Side-chain substitutions in a nanobody directed at a bacterial DUF2442 protein

The surface that the nanobody covered on its target, a bacterial DUF2442 domain-containing protein, brought together a helical segment, a strand and neighbouring loops. It offered two phenylalanines and a proline for nonpolar packing, with asparagine, aspartate and backbone groups available for hydrogen bonds.

The target sequence was: MDFIPHVVEAEYIKNYTIRLRFSDGSIKIVSLESYVERGGVFSSLKDKEFFKNFFIDLNTLCWPNGADIAPERLYEIGKKVSNEMLEVAYEKS

The starting nanobody sequence was: QLQLVESGGGLVQPGGSLRLSCEASGFTVSDHDMYWYRQAPGKQRELVAYIQVKGSTTYADSVKGRFTISRDNAKNTVYLQMNSLRPEDTAIYYCVTMGTRNSVKTLYWGKGTPVTVSS

The predicted pose of the binder on its target:
Amino acid sequence: MDFIPHVVEAEYIKNYTIRLRFSDGSIKIVSLESYVERGGVFSSLKDKEFFKNFFIDLNTLCWPNGADIAPERLYEIGKKVSNEMLEVAYEKS
Amino acid sequence: QLQLVESGGGLVQPGGSLRLSCEASGFTVSDHDMYWYRQAPGKQRELVAYIQVKGSTTYADSVKGRFTISRDNAKNTVYLQMNSLRPEDTAIYYCVTMGTRNSVKTLYWGKGTPVTVSS
């Protein structure tokens, strides 16, 4: 099994949490606090305004300073959520 | 359409100063985080400095204390003041911002302005 879902959409939720849509249609919530603590290129992510400036490149999540996270890793750590839970989360924000 | 036009690059001796300018059109610079990148020959592009919408500035370790990013909202322009220049600062410098296309964020790049630090 060599197919790895690509990240096709990303939306900031709160803190270090991002909603991702993958190429297989799945929607997952990722918490990236562990990456924020890594240092190196990830140290800039401690600034939440910089963290919010993620974008999609190379079919995955990237930041302006060159930090990126492998799409298979995002898929592994992401927590699948129902559409009902996503609608409630956006209404409260 | 978003456009970013850099100017102010050139040849300068070590220890010298240059001020790069980035004139933006198609958007208001104070509504966007604005970035300066550089790319030296044979190297990857690197983020040098940025200024956030709220006015906070951040610098790469290699330029802290020597470079200052600022903006002039009336001229819709971002600046990079480069002091105490070193040969390793030789690069093409790019003005960059984040935009959105079909709900997808992406980086928009200027054409770049070359800076050469050499005696």

No measurements entered this work, and every structure and effect on binding was predicted. Residues were numbered sequentially along each chain, without an antibody numbering scheme.

In the starting model, D33 and Y35 of the binder's first complementarity-determining region (CDR1) hydrogen-bonded to target N53. In CDR2, Y50 lay against target F50 and Q52 hydrogen-bonded to target D47. Framework Y37 bonded to the backbone of target P64, and framework L47 met target F50 and N65. In CDR3, M98, K105 and L107 gathered around target F55. Each round altered the best design so far, called the template.

Round 1 tested M98I/S103R in CDR3. The predicted outcome was a gain of affinity, and the pair entered the template. The shorter, branched I98 kept methionine's contact with target N53 but lost target F55, while position 103 had no stable partner before or after. Nearby, binder V104 now rested on target I56, and binder K105 formed a main-chain hydrogen bond with that residue. Closer pairing with the target strand may have helped, but neither substitution could be credited alone.

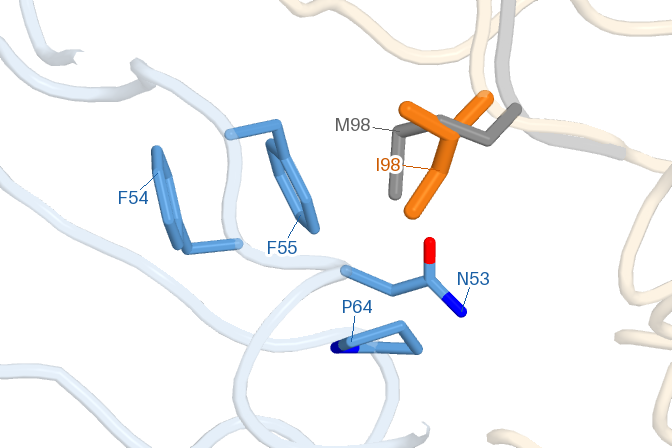
M98I beside target N53, F54, F55 and P64, with the old side chain gray, the new one orange and target residues blue. Throughout, dashed lines are the polar contacts of just the one model drawn; the discussion ignores those that don't recur across predictions.

Carrying K105W in round 2, the binder was predicted to bind far worse than the template. Lysine had lain along target F54 and F55 and hydrogen-bonded to the backbone of target K52. The tryptophan variant could not be placed reliably, so its contacts were unknown. A rigid indole may have been too bulky for a space that accepted a flexible chain.

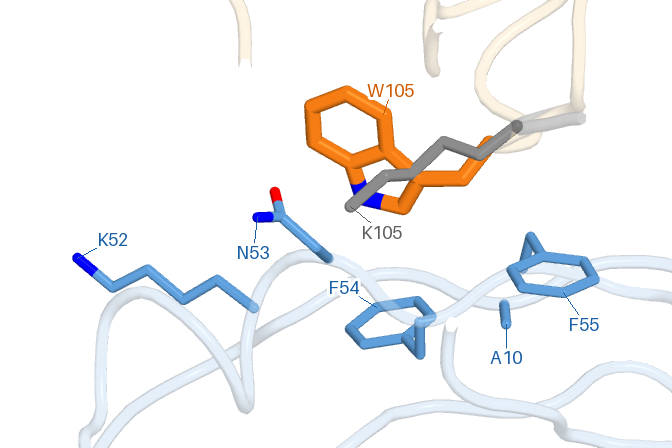
K105W with target A10, K52, N53, F54 and F55.

For K105S in round 3, predicted binding to the target was higher, and serine was carried forward. It gave up target K52 and F54 but kept the contact with F55 and the main-chain bond to I56. Binder R103 now engaged the target, lying against E9, pairing backbones with A10 and forming a salt bridge with E11. Binder Y35 lost its bond to target N53, and binder V104 its packing against target I56. The smaller residue plausibly let CDR3 settle against both target strands.

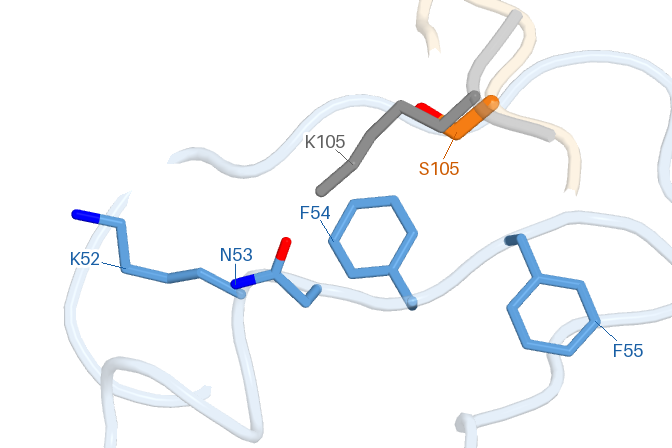
K105S with target K52, N53, F54 and F55.

Round 4 introduced Y35F in CDR1. Affinity was predicted to rise, and the variant became the template. Tyrosine had been touching target P64, its hydroxyl no longer bonded to target N53, whereas phenylalanine packed against both. Burying a hydroxyl without a partner is costly, which may explain the preference for the plain ring.

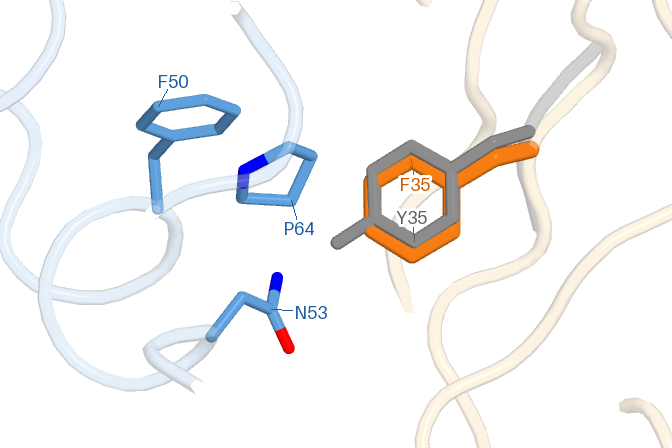
Y35F with target F50, N53 and P64.

With S105Y in round 5, the binder was expected to bind far worse than the template. Tyrosine retained serine's contacts with target F55 and I56 and added target F54, but binder R103 stopped packing against target E9. As with tryptophan, a large ring here may have disturbed the seating of the loop, outweighing the added contact.

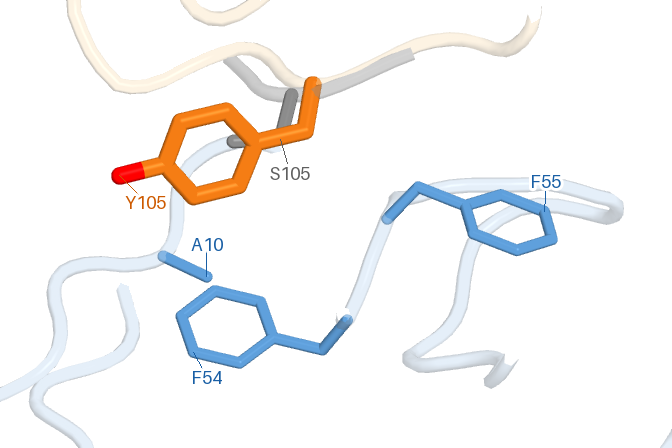
S105Y with target A10, F54 and F55.

For D33A in round 6, computed binding was about steady, and the template kept aspartate. This CDR1 residue had both packed against and hydrogen-bonded to target N53, which alanine only grazed. Binder Q52 meanwhile gained a contact with target E49. Either the hydrogen bond was worth little, as is common where water competes, or the new contact offset its loss.

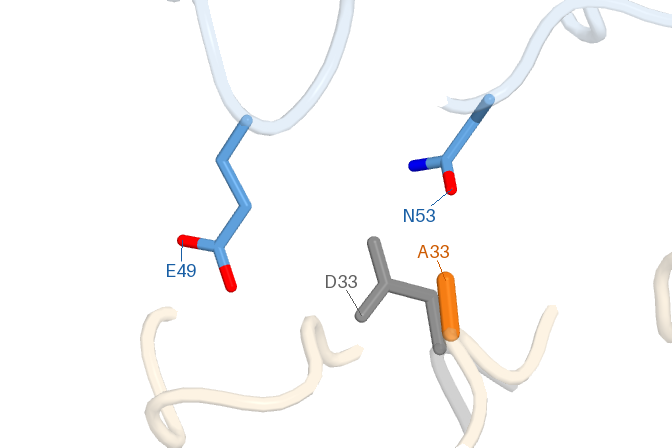
D33A with target E49 and N53.

Round 7 placed Q52I in CDR2. The predicted outcome was a large loss of affinity. Glutamine had hydrogen-bonded to target D47, but isoleucine found no lasting partner, and a new contact between binder I98 and target F55 did not compensate. An amide can donate a hydrogen bond to this acidic loop residue and a hydrocarbon cannot, which probably accounted for the difference.

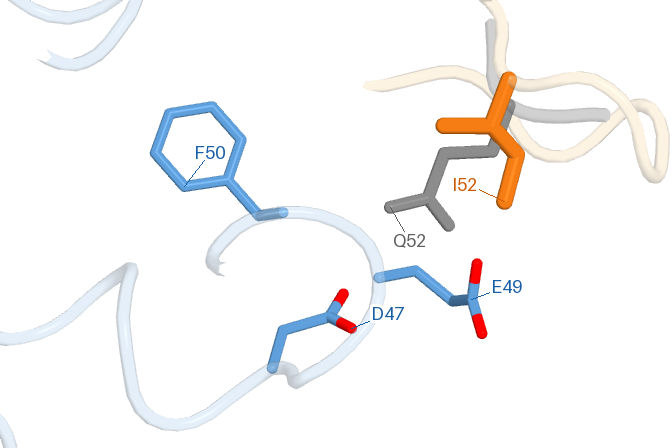
Q52I with target D47, E49 and F50.

Carrying R103S in round 8, the binder was modelled as binding worse than the template. Arginine had stretched across target E9, E11 and R19, forming its salt bridge with E11 despite the nearby positive charge of R19. Serine kept only the contact with target E9 and the main-chain bond to target A10. The cost could have reflected lost charge, lost reach or both.

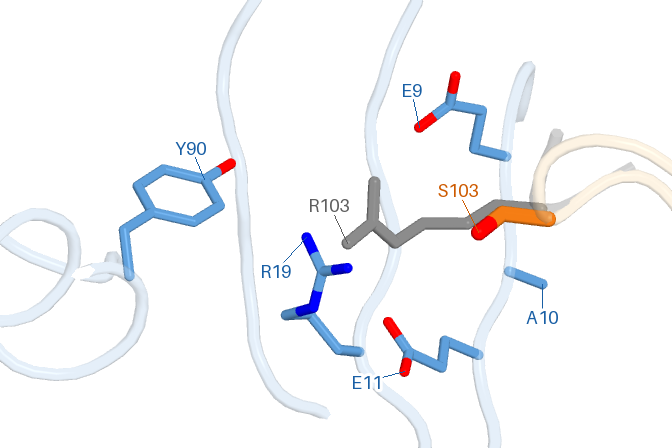
R103S with target E9, A10, E11 and R19.

For R103F in round 9, predicted binding was essentially unchanged, and arginine stayed. Phenylalanine covered target E9 and E11 and preserved the bond to target A10, with neither the salt bridge nor the like charge beside target R19. Set against serine, this suggested that reaching over E11 mattered more than carrying a charge.

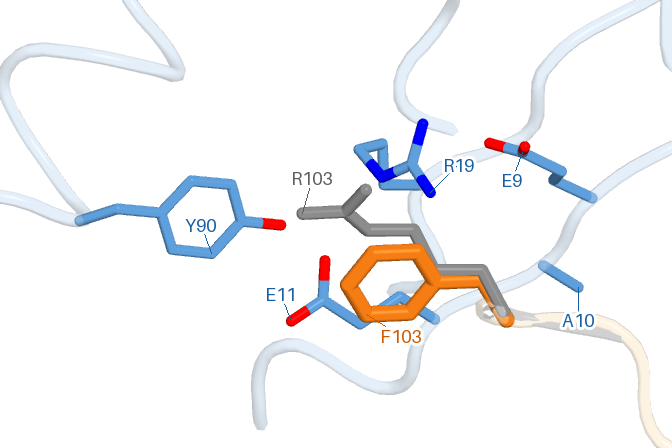
R103F with target E9, A10, E11 and R19.

Round 10 tested K54S/R103S. A loss of affinity was predicted. In CDR2, position 54 only brushed target E49 as either lysine or serine, although binder D33 now lay near that like-charged residue. S103 again lacked arginine's contacts with target E11 and R19. The result resembled that of R103S alone, giving no sign that K54S mattered much.

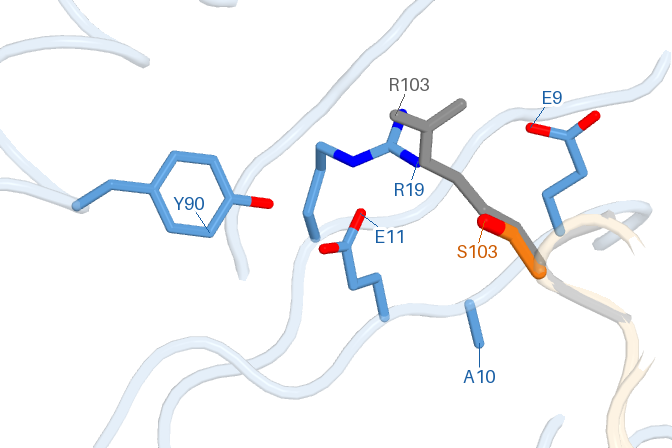
R103S, from K54S/R103S, with target E9, A10, E11 and R19.

Bearing I98V/R103S in round 11, the binder was predicted to bind less well than the template. V98 kept target N53 and added target F55, while S103 hydrogen-bonded to target R19 but lost target E11. Binder L47 also left target P64, and binder D33 approached the negative charge of target E49. The new contacts apparently could not make up for serine at 103, and valine's own effect was not isolated.

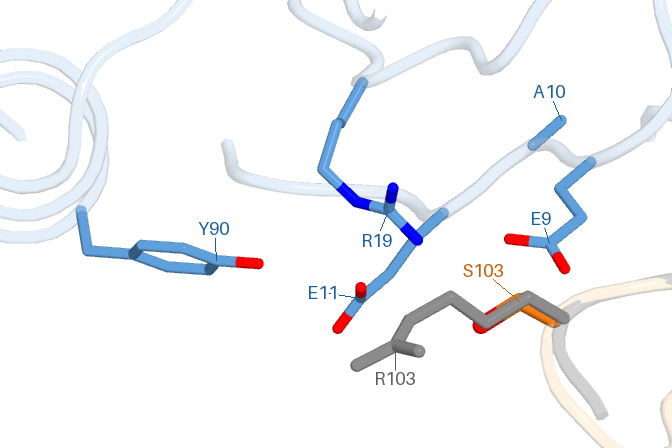
R103S, from I98V/R103S, with target E9, A10, E11 and R19.

For L107F in round 12, computed binding was much lower. Leucine at this CDR3 position had rested against target F55, and phenylalanine touched both that residue and target P64. The contacts did not explain the loss, though a broad, flat ring may have fitted awkwardly between the two.

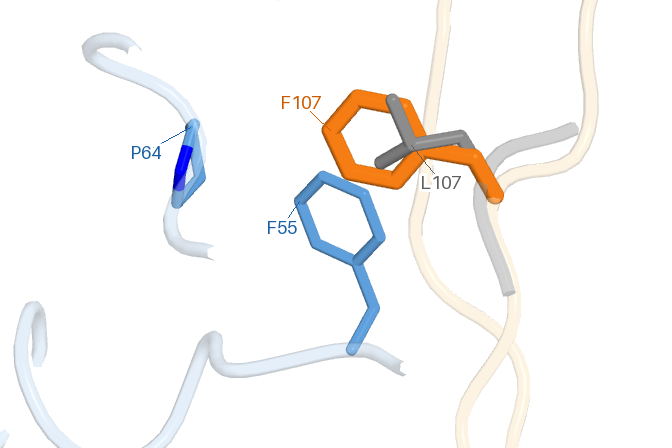
L107F with target F55 and P64.

Round 13 tested S105V/L107W. The prediction was a large drop in affinity. In the template, both positions met target F55 and S105 paired with the backbone of target I56, but the variant yielded no trustworthy model of the complex. The phenylalanine result made tryptophan at 107 a plausible cause, although the branched valine could also have contributed.

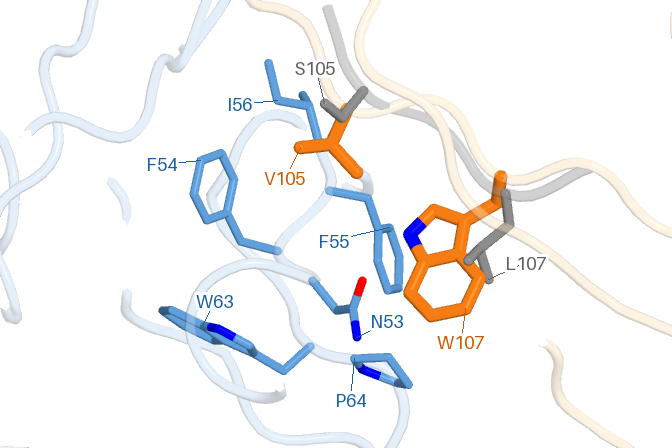
S105V/L107W laid onto the template's pose, with target F54, F55, I56, W63 and P64.

Carrying R103L in round 14, the binder was expected to bind much like the template, which was retained. Leucine lost the salt bridge but still lay over target E9 and E11 and kept the main-chain bond to target A10. Charged, aromatic and aliphatic residues had thus performed alike, supporting the inference that this position mainly needed enough side chain to cover the glutamates.

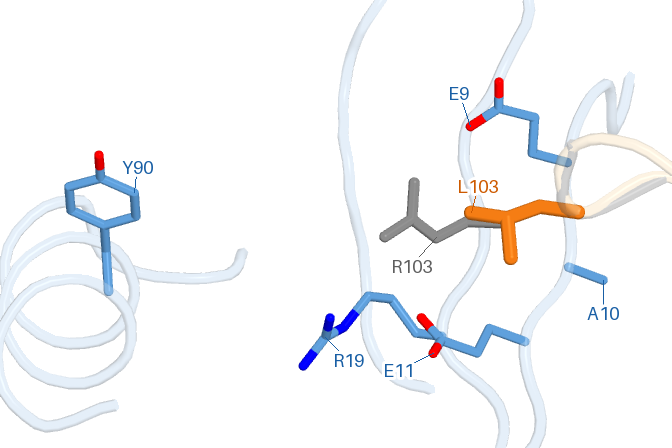
R103L with target E9, A10, E11 and R19.

For R103S/S105R in round 15, predicted binding was lower. R105 kept serine's contacts, added packing against target F54 and hydrogen-bonded to the backbones of target K52 and F54, while binder V104 regained target I56. S103, however, only skimmed target E9 and lost even the bond to target A10. This recalled the arrangement with K105, suggesting that a long basic residue at 105 drew position 103 off its strand. R103S alone had also been unfavourable, so the cost of R105 remained uncertain.

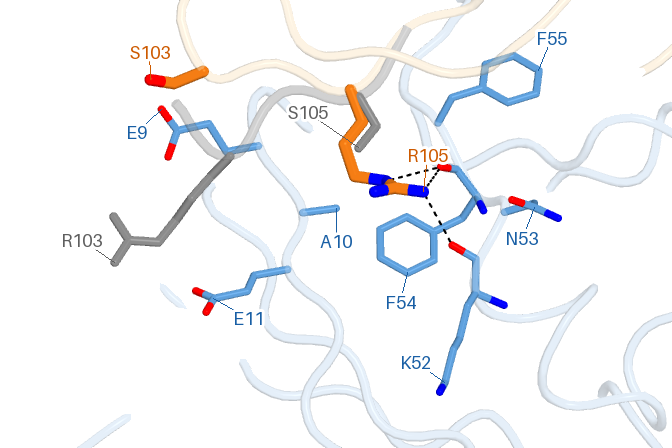
R103S/S105R with target E9, A10, E11, K52, F54 and F55.

Round 16 introduced L107M. No appreciable change in affinity was predicted, and leucine remained. Methionine kept target F55 and reached target P64, and binder I98 also came against target F55. Since phenylalanine at 107 had touched the same two residues and fared much worse, the tolerance probably came from methionine's slimmer, more adaptable shape.

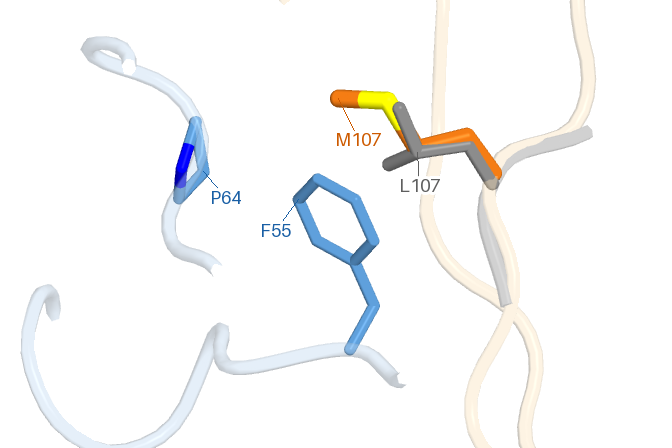
L107M with target F55 and P64.

With D33Y/Y50I in round 17, the binder was predicted to bind far worse than the template. Binder D33 had bonded to target N53, and binder Y50 had lain against target F50. No dependable placement emerged for the variant. Crowding at 33 and loss of aromatic packing at 50 were both possible, and the paired substitutions could not distinguish them.

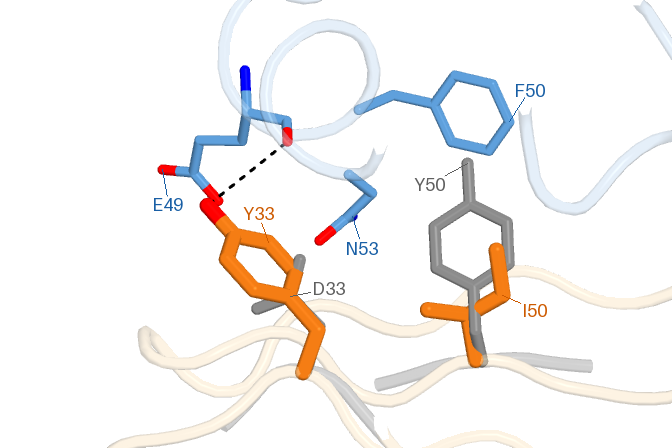
D33Y/Y50I with target E49, F50 and N53.

For V104A in round 18, modelled binding was much lower. This CDR3 valine had made only glancing contact with target V8, E9 and I56, and alanine still grazed V8 and I56. Binder R103, however, no longer packed against target E11. Valine favours an extended backbone, so it may have held its neighbours in position and contributed more than its own contacts implied.

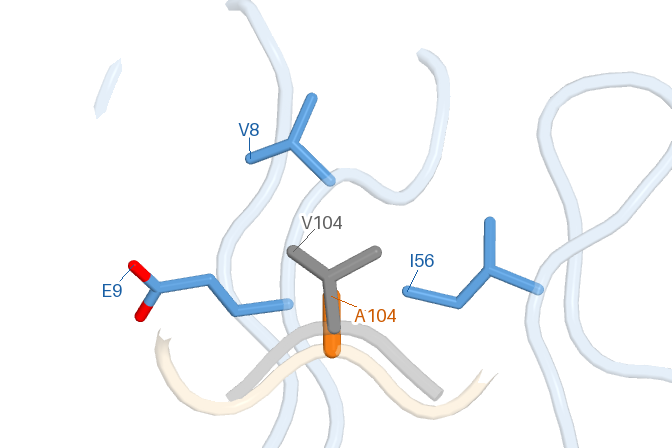
V104A with target V8, E9 and I56.

Round 19 tested S105P. The predicted outcome was a gain of affinity, and proline was adopted. Where serine had packed only against target F55, proline nestled among target A10, F54, F55 and I56. The main-chain bond to I56 survived, as proline can still accept one through its carbonyl, and binder I98 gained contact with target F55. The compact ring probably filled the space without crowding it and may also have stiffened the loop.

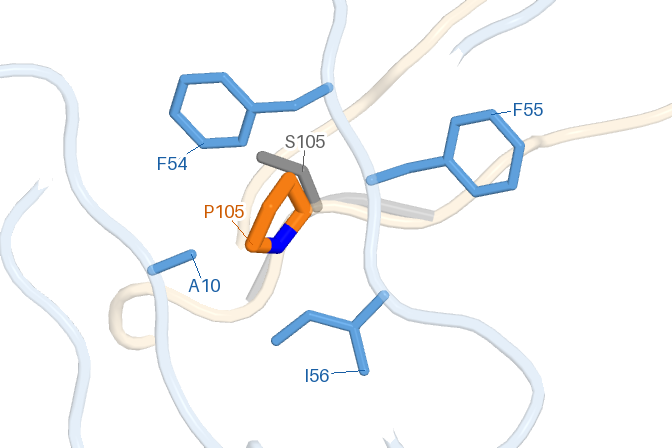
S105P with target A10, F54, F55 and I56.

The best design overall therefore carried Y35F/M98I/S103R/K105P. It was predicted to bind far better than the starting nanobody, and its interface was modelled with confidence.

Its sequence was: QLQLVESGGGLVQPGGSLRLSCEASGFTVSDHDMFWYRQAPGKQRELVAYIQVKGSTTYADSVKGRFTISRDNAKNTVYLQMNSLRPEDTAIYYCVTIGTRNRVPTLYWGKGTPVTVSS

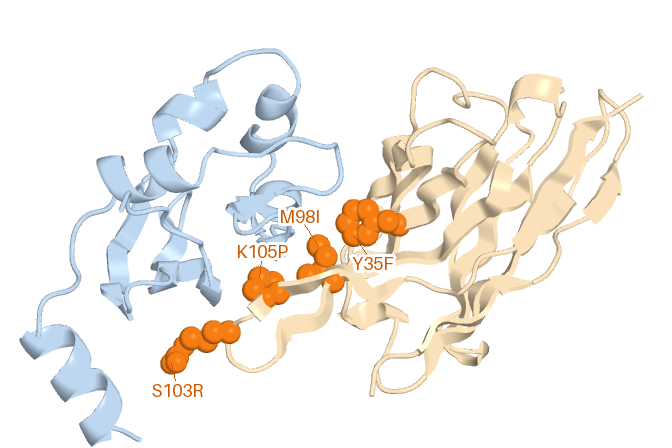
The whole final complex, with the target pale blue, the binder pale orange and the side chains that differ from the start as orange spheres.

Taken together, the predictions favoured a binder whose CDR3 paired its backbone with target A10 and I56 and placed nonpolar side chains around target F55. Binder position 105 was best served by a compact residue, proline above serine, and 104 by valine over alanine. Position 103 needed the reach to cover target E9 and E11, which arginine, phenylalanine and leucine all supplied, and 107 accepted leucine or methionine. Outside CDR3, the models preferred phenylalanine at 35 against target N53 and P64, and a hydrogen-bonding glutamine at 52 facing target D47. Binder Y37, L47, Y50 and I98 also contacted the target but were never varied alone, while D33 could give way to alanine. The choices to avoid, on these predictions, were aromatic rings at 105 or 107, very short side chains at 103 or 104, and a nonpolar residue such as isoleucine at 52.